Q: Which surface does this nanobody cover? Its target is a Streptomyces alpha fucosidase A-like C-terminal domain-containing protein, possibly just one domain.

Target: MEILPALPAAWPDGSVRGLRARGGVTVDITWAGGEPTRIVVTASRTGELTLHSGLFTGGEKKMKARAGGRYVFTG

Starting nanobody: QVQLVESGGGLVQPRGSLRLSCAASGFVDNIISTSWYRQAPGKEREMVSTILSNGDGTNYSDSVKGRFTISRDNAKNTVYLHMNSLKPEDTAVYYCNAYTLDGNPWGQGTQVTVSS

Predicted structure:
């Protein structure tokens, strides 16, 4: 799952909420200066997720999610 | 996984109006933004207008500001470009582009020709 793999030049700052990803995951994204600054993941089921974003060192974050869990990443 | 199809292009007189449509299909709930680009013969593709999927933000290039309006009908998964006060320099192939969690698909384009 790529959270913000490339940013259009017209959107240096912004946010979107309620994006649907595979696996019953809802994603909210905030970005500034062309880079993601906040990612919120809400999971509908228990399982492992791999998140790809420039927010994370090394470009990815692996995590275990619980059904109904809400997870916030800021860097 | 998201497919985009543009429509609404055609031949129009100067000062005329035209509405372009960008219909999205597939896994459309992962779209972050939808944008219109255009490319005139011999020129590089340029951004025209863009809209966030939740409708909170729109942006326009200076060359179209005040004349074009971008809008979104979420029930139809369609983004529109309302073009008014058309000029010959607006002649181009207009492309729809989406920015999604899974990729950055393009449509195949629709021709707009403004007669001189």
């Amino acid at each position: 799952m790529e959270i913000l793999p490339a940013l259009p030049a017209a959107w240096p700052d912004g946010s979107v909420r309620g994006l649907r990803a595979r696996g019953g995951v809802t994603v909210d994204i905030t970005w500034a200066g062309g880079e993601p600054t906040r990612i919120v993941v809400t999971a509908s089921r228990t399982g492992e997720l791999t998140l790809h974003s420039g927010l994370f060192t090394g470009g990815e974050k692996k995590m275990k999610a619980r059904a109904g869990g809400r997870y916030v990443f800021t860097g | 996984q998201v497919q985009l199809v543009e429509s609404g292009g055609g031949l129009v007189q100067p000062r005329g109006s035209l509405r372009l449509s960008c219909a999205a299909s597939g896994f459309v709930d992962n779209i972050i933004s939808t944008s219109w680009y255009r490319q005139a013969p011999g020129k590089e593709r340029e951004m025209v207008s863009t809209i966030l999927s939740n409708g909170d933000g729109t942006n326009y290039s200076d060359s179209v500001k005040g004349r074009f309006t971008i809008s979104r009908d979420n029930a139809k998964n369609t983004v529109y470009l309302h073009m008014n006060s058309l000029k010959p320099e607006d002649t181009a192939v207009y492309y729809c582009n989406a920015y999604t969690l899974d990729g950055n698909p393009w449509g195949q384009g629709t021709q707009v020709t403004v007669s001189s």

A: It covers strands and loops bearing hydrophobic target residues such as I3, W11, V16, L19 and W31, alongside the charged R20 and R22. All structures and binding effects here are computed, and none has been checked by experiment. Numbering is sequential along each chain, and residues belong to the nanobody unless assigned to the target.

Q: What do N54L and D102W do?

A: Predicted binding is weaker. Originally, N54 in CDR2 grazes target S15, V16 and R17, while D102 in CDR3 forms a salt bridge with target R22. Losing either polar side chain could matter, but the mutant cannot be placed reliably enough to tell.

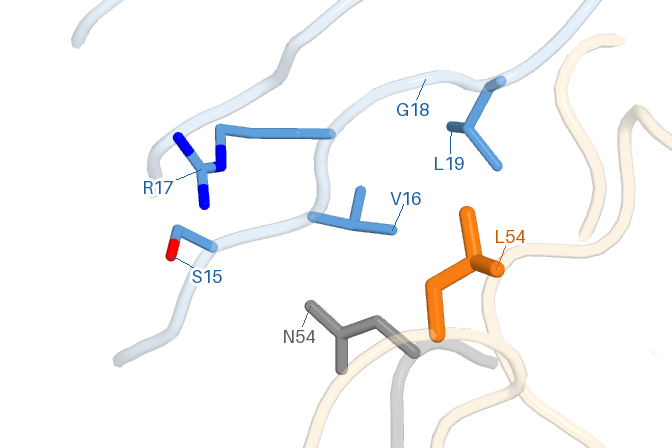
N54L is shown near target S15 to L19, with the old side chain gray, the new one orange and target residues blue. These views use one predicted model apiece and draw its polar contacts as dashes; only those that persist from model to model count as bonds in the text.

Q: And S33A with D102E?

A: This mutant outperforms the starting design in silico and becomes the incumbent, the design that receives further mutations. The longer glutamate keeps the bridge to target R22. In CDR1, S33 brushes target P8 and W11, and alanine brushes only the proline. Dropping a hydroxyl may suit that nonpolar spot, though neither mutation is isolated.

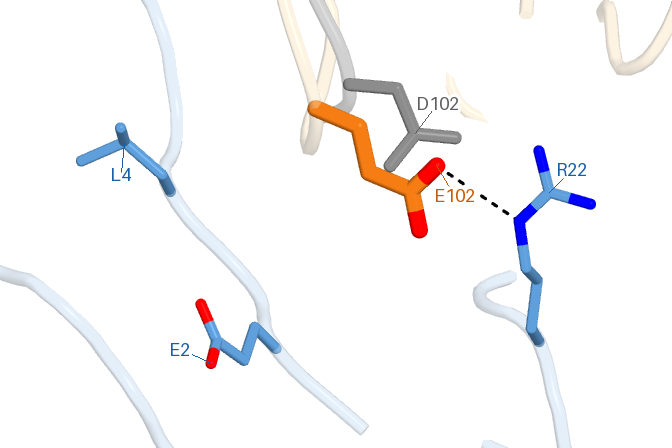
D102E appears beside target E2, L4 and R22.

Q: How about I32L with N59D?

A: It is expected to be a weaker binder than the incumbent. Position 32 in CDR1 trades target P5 for L19 while keeping V16. In CDR2, N59 hydrogen-bonds to the backbone of target A10 and rests against target W11; aspartate merely touches that alanine, perhaps because it lacks the amide's hydrogen-bond donor.

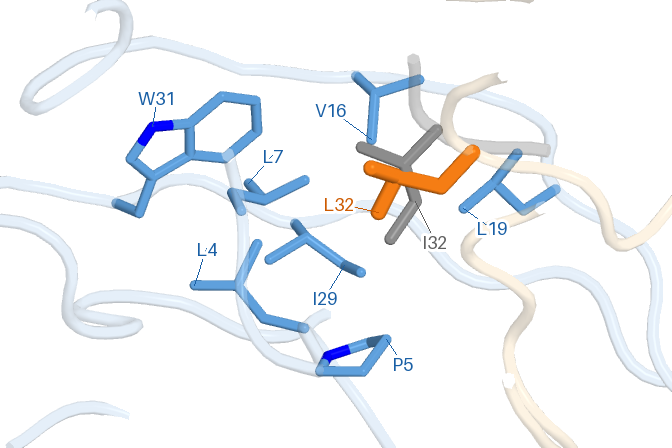
I32L is drawn among target P5, V16, L19 and W31.

Q: What about L101V with E102D?

A: Predicted binding is much weaker, with no dependable placement. The incumbent's L101, in CDR3, nestles among target I3, P5, L19, A21 and V27 and shares a backbone hydrogen bond with target L4. Aspartate at 102 already forms the salt bridge in the starting design, so valine's shorter reach is the likelier problem.

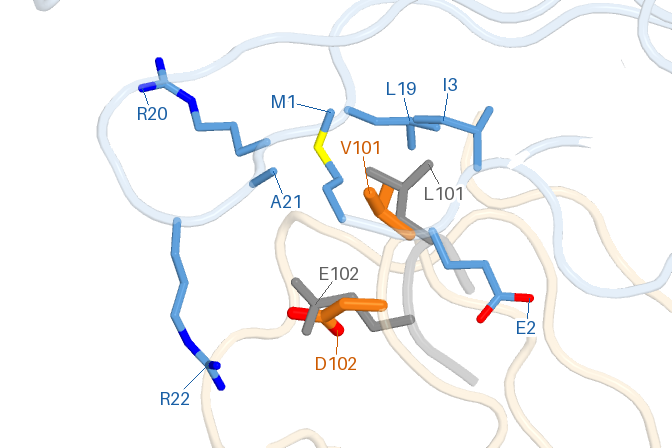
L101V and E102D appear with target I3, L19, A21 and R22.

Q: And T50N with L101D?

A: The mutant underperforms badly in silico, and its position is unresolved. It replaces CDR2's T50, which lies against target W11, and puts a charge where leucine occupies a hydrophobic pocket. Burying that carboxylate would probably be costly.

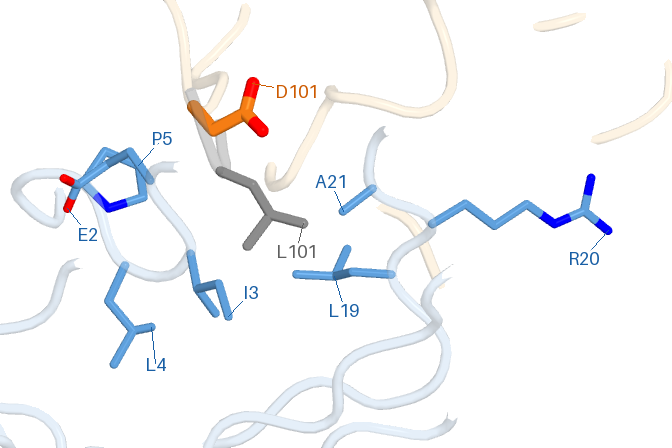
L101D is shown with target I3, P5, L19 and A21.

Q: What if I32L comes with E102L?

A: Predicted binding is about unchanged, so the incumbent stays. L32 meets target V16, L19 and W31. L102 gives up the salt bridge and only skims target E2, I3 and L4, while the nanobody's N104 gains contact with target A6. The bridge seems dispensable here.

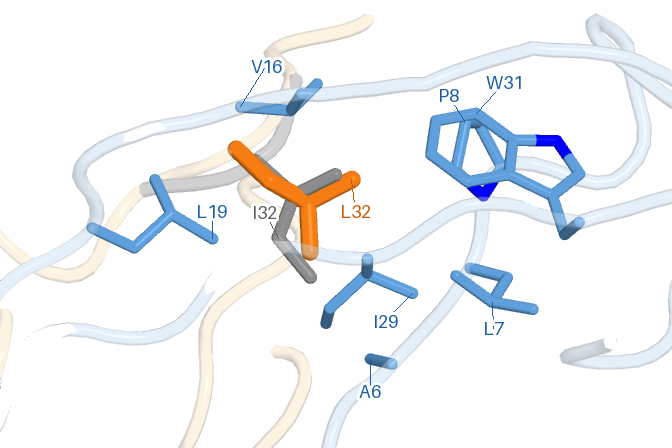
I32L appears amid target V16, L19, I29 and W31.

Q: How do F27W and L101W fare?

A: This is expected to be a far weaker binder, with no trustworthy bound arrangement. In the incumbent, CDR1's F27 lies along target R20, A21 and R22. Tryptophan may be too bulky there, in L101's pocket, or in both places.

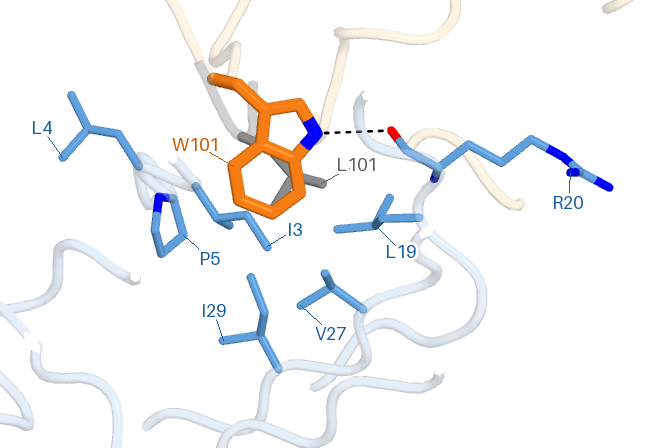
L101W is drawn with target I3, P5, L19 and V27.

Q: And I32G with L101R?

A: Predicted binding is far weaker, and the mutant's contacts are uncertain. Glycine removes the side chain that meets target P5 and V16, while arginine brings length and charge to the leucine's nonpolar site. Either could plausibly disrupt packing.

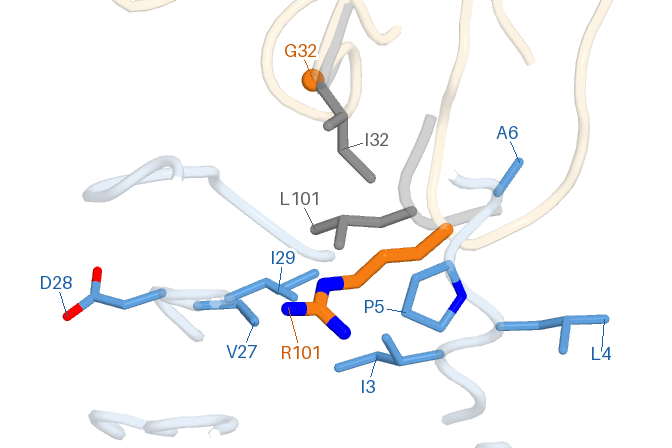
L101R and I32G are overlaid on the incumbent's pose near target I3, P5, V27 and I29.

Q: What happens with N30S and T100G?

A: The mutant roughly ties in silico and is not kept. In CDR1, either residue at 30 only brushes the target. In CDR3, glycine loses T100's backbone hydrogen bond with target A6, and L101 loses target I3. Possibly compensating, Y99 gains target L4 and P5, and E102 hydrogen-bonds to the backbone of target R22.

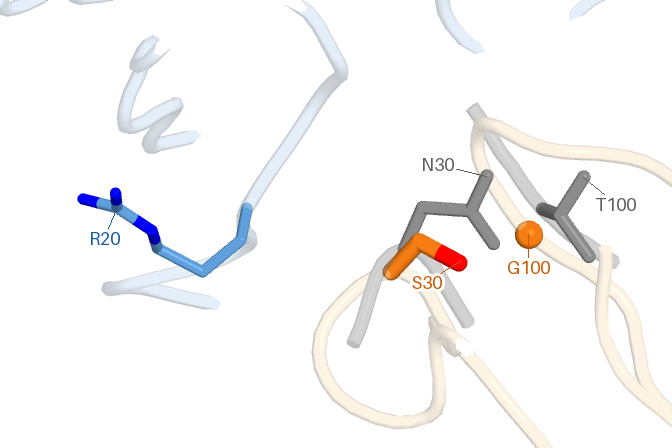
N30S and T100G are shown with target R20.

Q: And T100I with L101T?

A: It underperforms heavily in silico, without a credible docking position. Both original residues make backbone hydrogen bonds to the target. Threonine is shorter and more polar than leucine and probably fills the pocket poorly, though T100I may contribute.

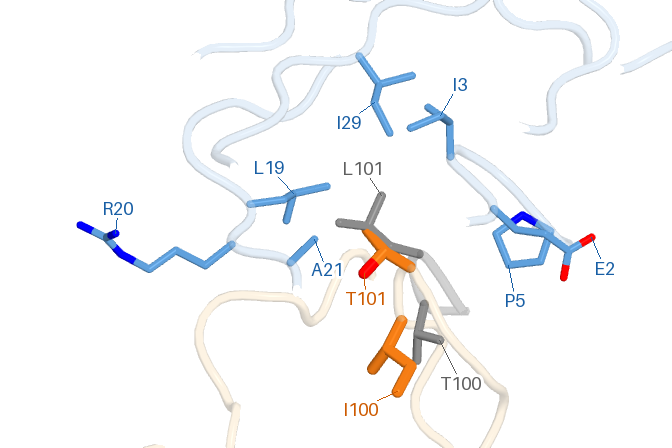
L101T and T100I appear near target I3, P5, L19 and A21.

Q: What do I32M and G103W bring?

A: Weaker predicted binding. Methionine contacts target L19 and I29 instead of P5 and V16. G103 in CDR3 lightly touches target L4 and A6, whereas tryptophan finds no consistent partner, so its bulk apparently adds nothing useful.

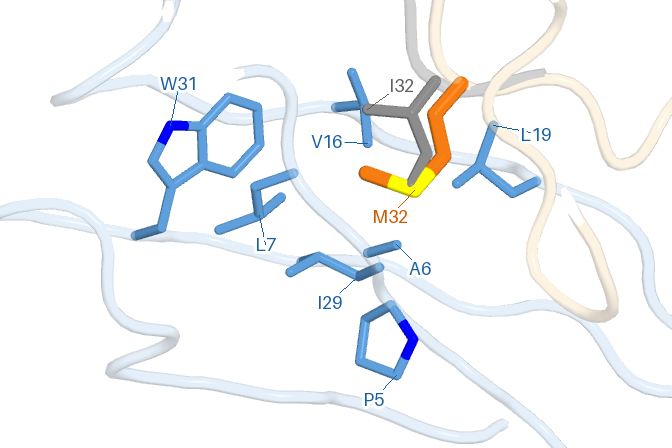
I32M is drawn among target P5, V16, L19 and I29.

Q: How about N30S with L101I?

A: The mutant underperforms the incumbent in silico. S30 remains peripheral. I101 keeps target I3, A21 and V27 but loses target P5, L19 and the backbone bond to L4. Since N30S also occurs in a neutral pair, isoleucine's branching next to the backbone is the likelier cause.

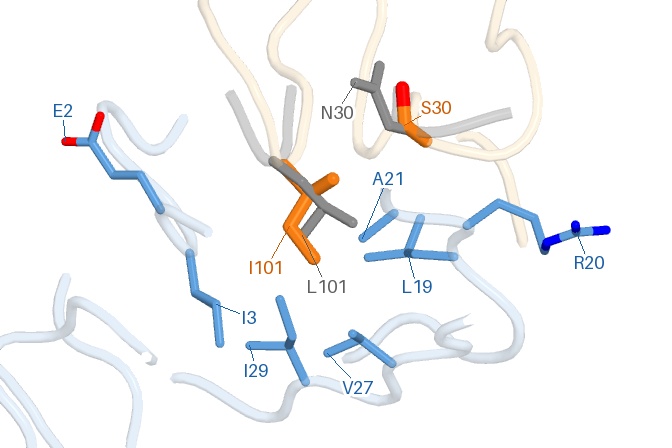
L101I and N30S appear with target I3, L19, R20 and V27.

Q: And D56L with E102Y?

A: It is expected to bind about equally well, and the incumbent stands. Neither residue at 56, in CDR2, holds a target contact. Tyrosine may offset the lost salt bridge by leaning on target E2, I3 and A21 and hydrogen-bonding to the backbone of target R22.

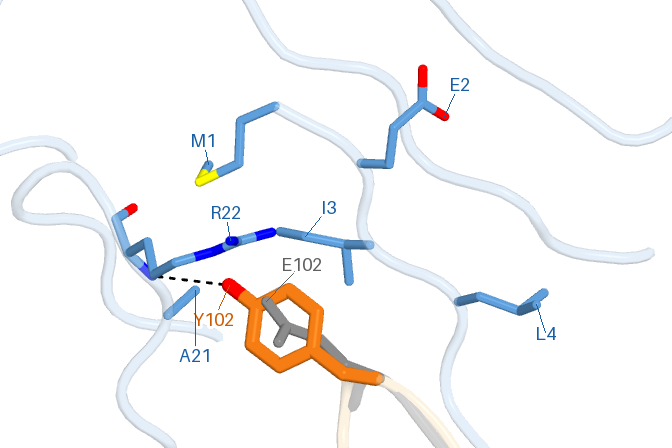
E102Y is shown beside target E2, I3, A21 and R22.

Q: What about V28T with D56G?

A: Predicted binding is much stronger, making this the new incumbent. Contacts do not explain it: position 28 in CDR1 has no stable partner before or after, and position 56 gains only a faint touch on target W11. Glycine might ease the CDR2 turn, but the two mutations cannot be separated.

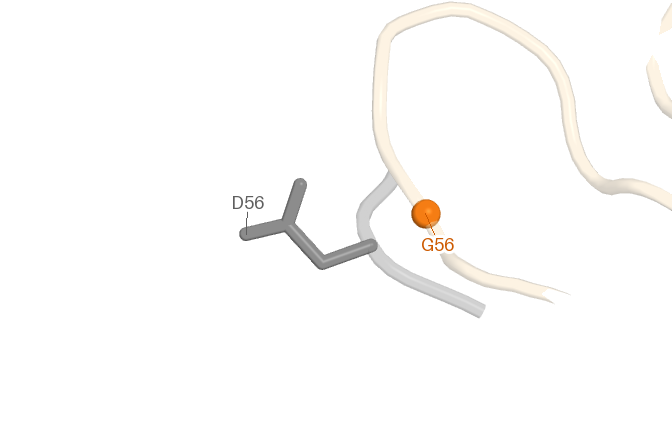
D56G is shown with no target residue close enough to draw.

Q: And N30Q with N54Y?

A: This mutant greatly underperforms the new incumbent in silico. Position 30 stays marginal. Tyrosine exchanges N54's hydrogen bond to the backbone of target R17 for contact with target V16 and L19. I32 loses target V16 and W31, suggesting that the ring crowds it out. Packing against target A10 also passes from framework residue M47 to N59.

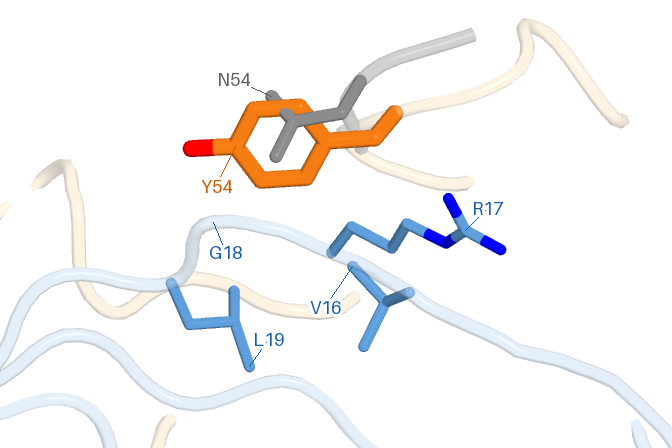
N54Y appears beside target V16, R17, G18 and L19.

Q: How do F27G and I32F fare?

A: The mutant is expected to be a much weaker binder. Glycine forfeits F27's contacts with target R20, A21 and R22. F32 keeps target V16 and L19 but swaps P5 and W31 for A6, L7 and P8, and N54's hydrogen bond moves from target R17 to S15. Both the missing ring and the rearranged packing may hurt.

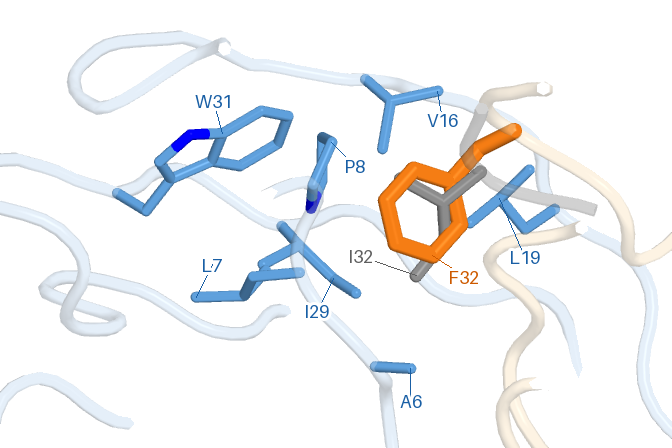
I32F is drawn among target A6, L7, P8, V16, L19 and W31.

Q: Which design comes out best overall?

A: The one carrying V28T, S33A, D56G and D102E, whose predicted binding is far stronger than the starting design's, with a confidently modeled interface.

Final nanobody: QVQLVESGGGLVQPRGSLRLSCAASGFTDNIIATSWYRQAPGKEREMVSTILSNGGGTNYSDSVKGRFTISRDNAKNTVYLHMNSLKPEDTAVYYCNAYTLEGNPWGQGTQVTVSS

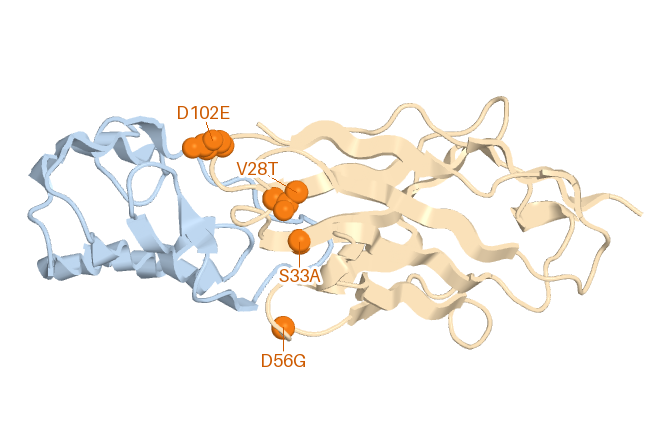
The final complex shows the target in pale blue and the nanobody in pale orange, with mutated side chains as orange spheres.

Q: So what does this target want from a binder?

A: The predictions favor closely fitted hydrophobic side chains: leucine at 101 against target I3, L19, A21 and V27; isoleucine, or perhaps leucine, at 32 against target V16; and phenylalanine at 27 along target R20 to R22. T50 and L52 cover target W11, while A33 and Y99 meet target P8.

Around these, they favor asparagines at 54 and 59 bonding to the target backbone, plus main-chain hydrogen bonds from D29, T100 and L101. Position 102 appears to accept glutamate, leucine or tyrosine, and T28 with G56 is favored as a pair. Although every mutation comes with a partner, the pattern argues against replacing L101, putting glycine at 27 or 32, or placing large hydrophobic residues at 54.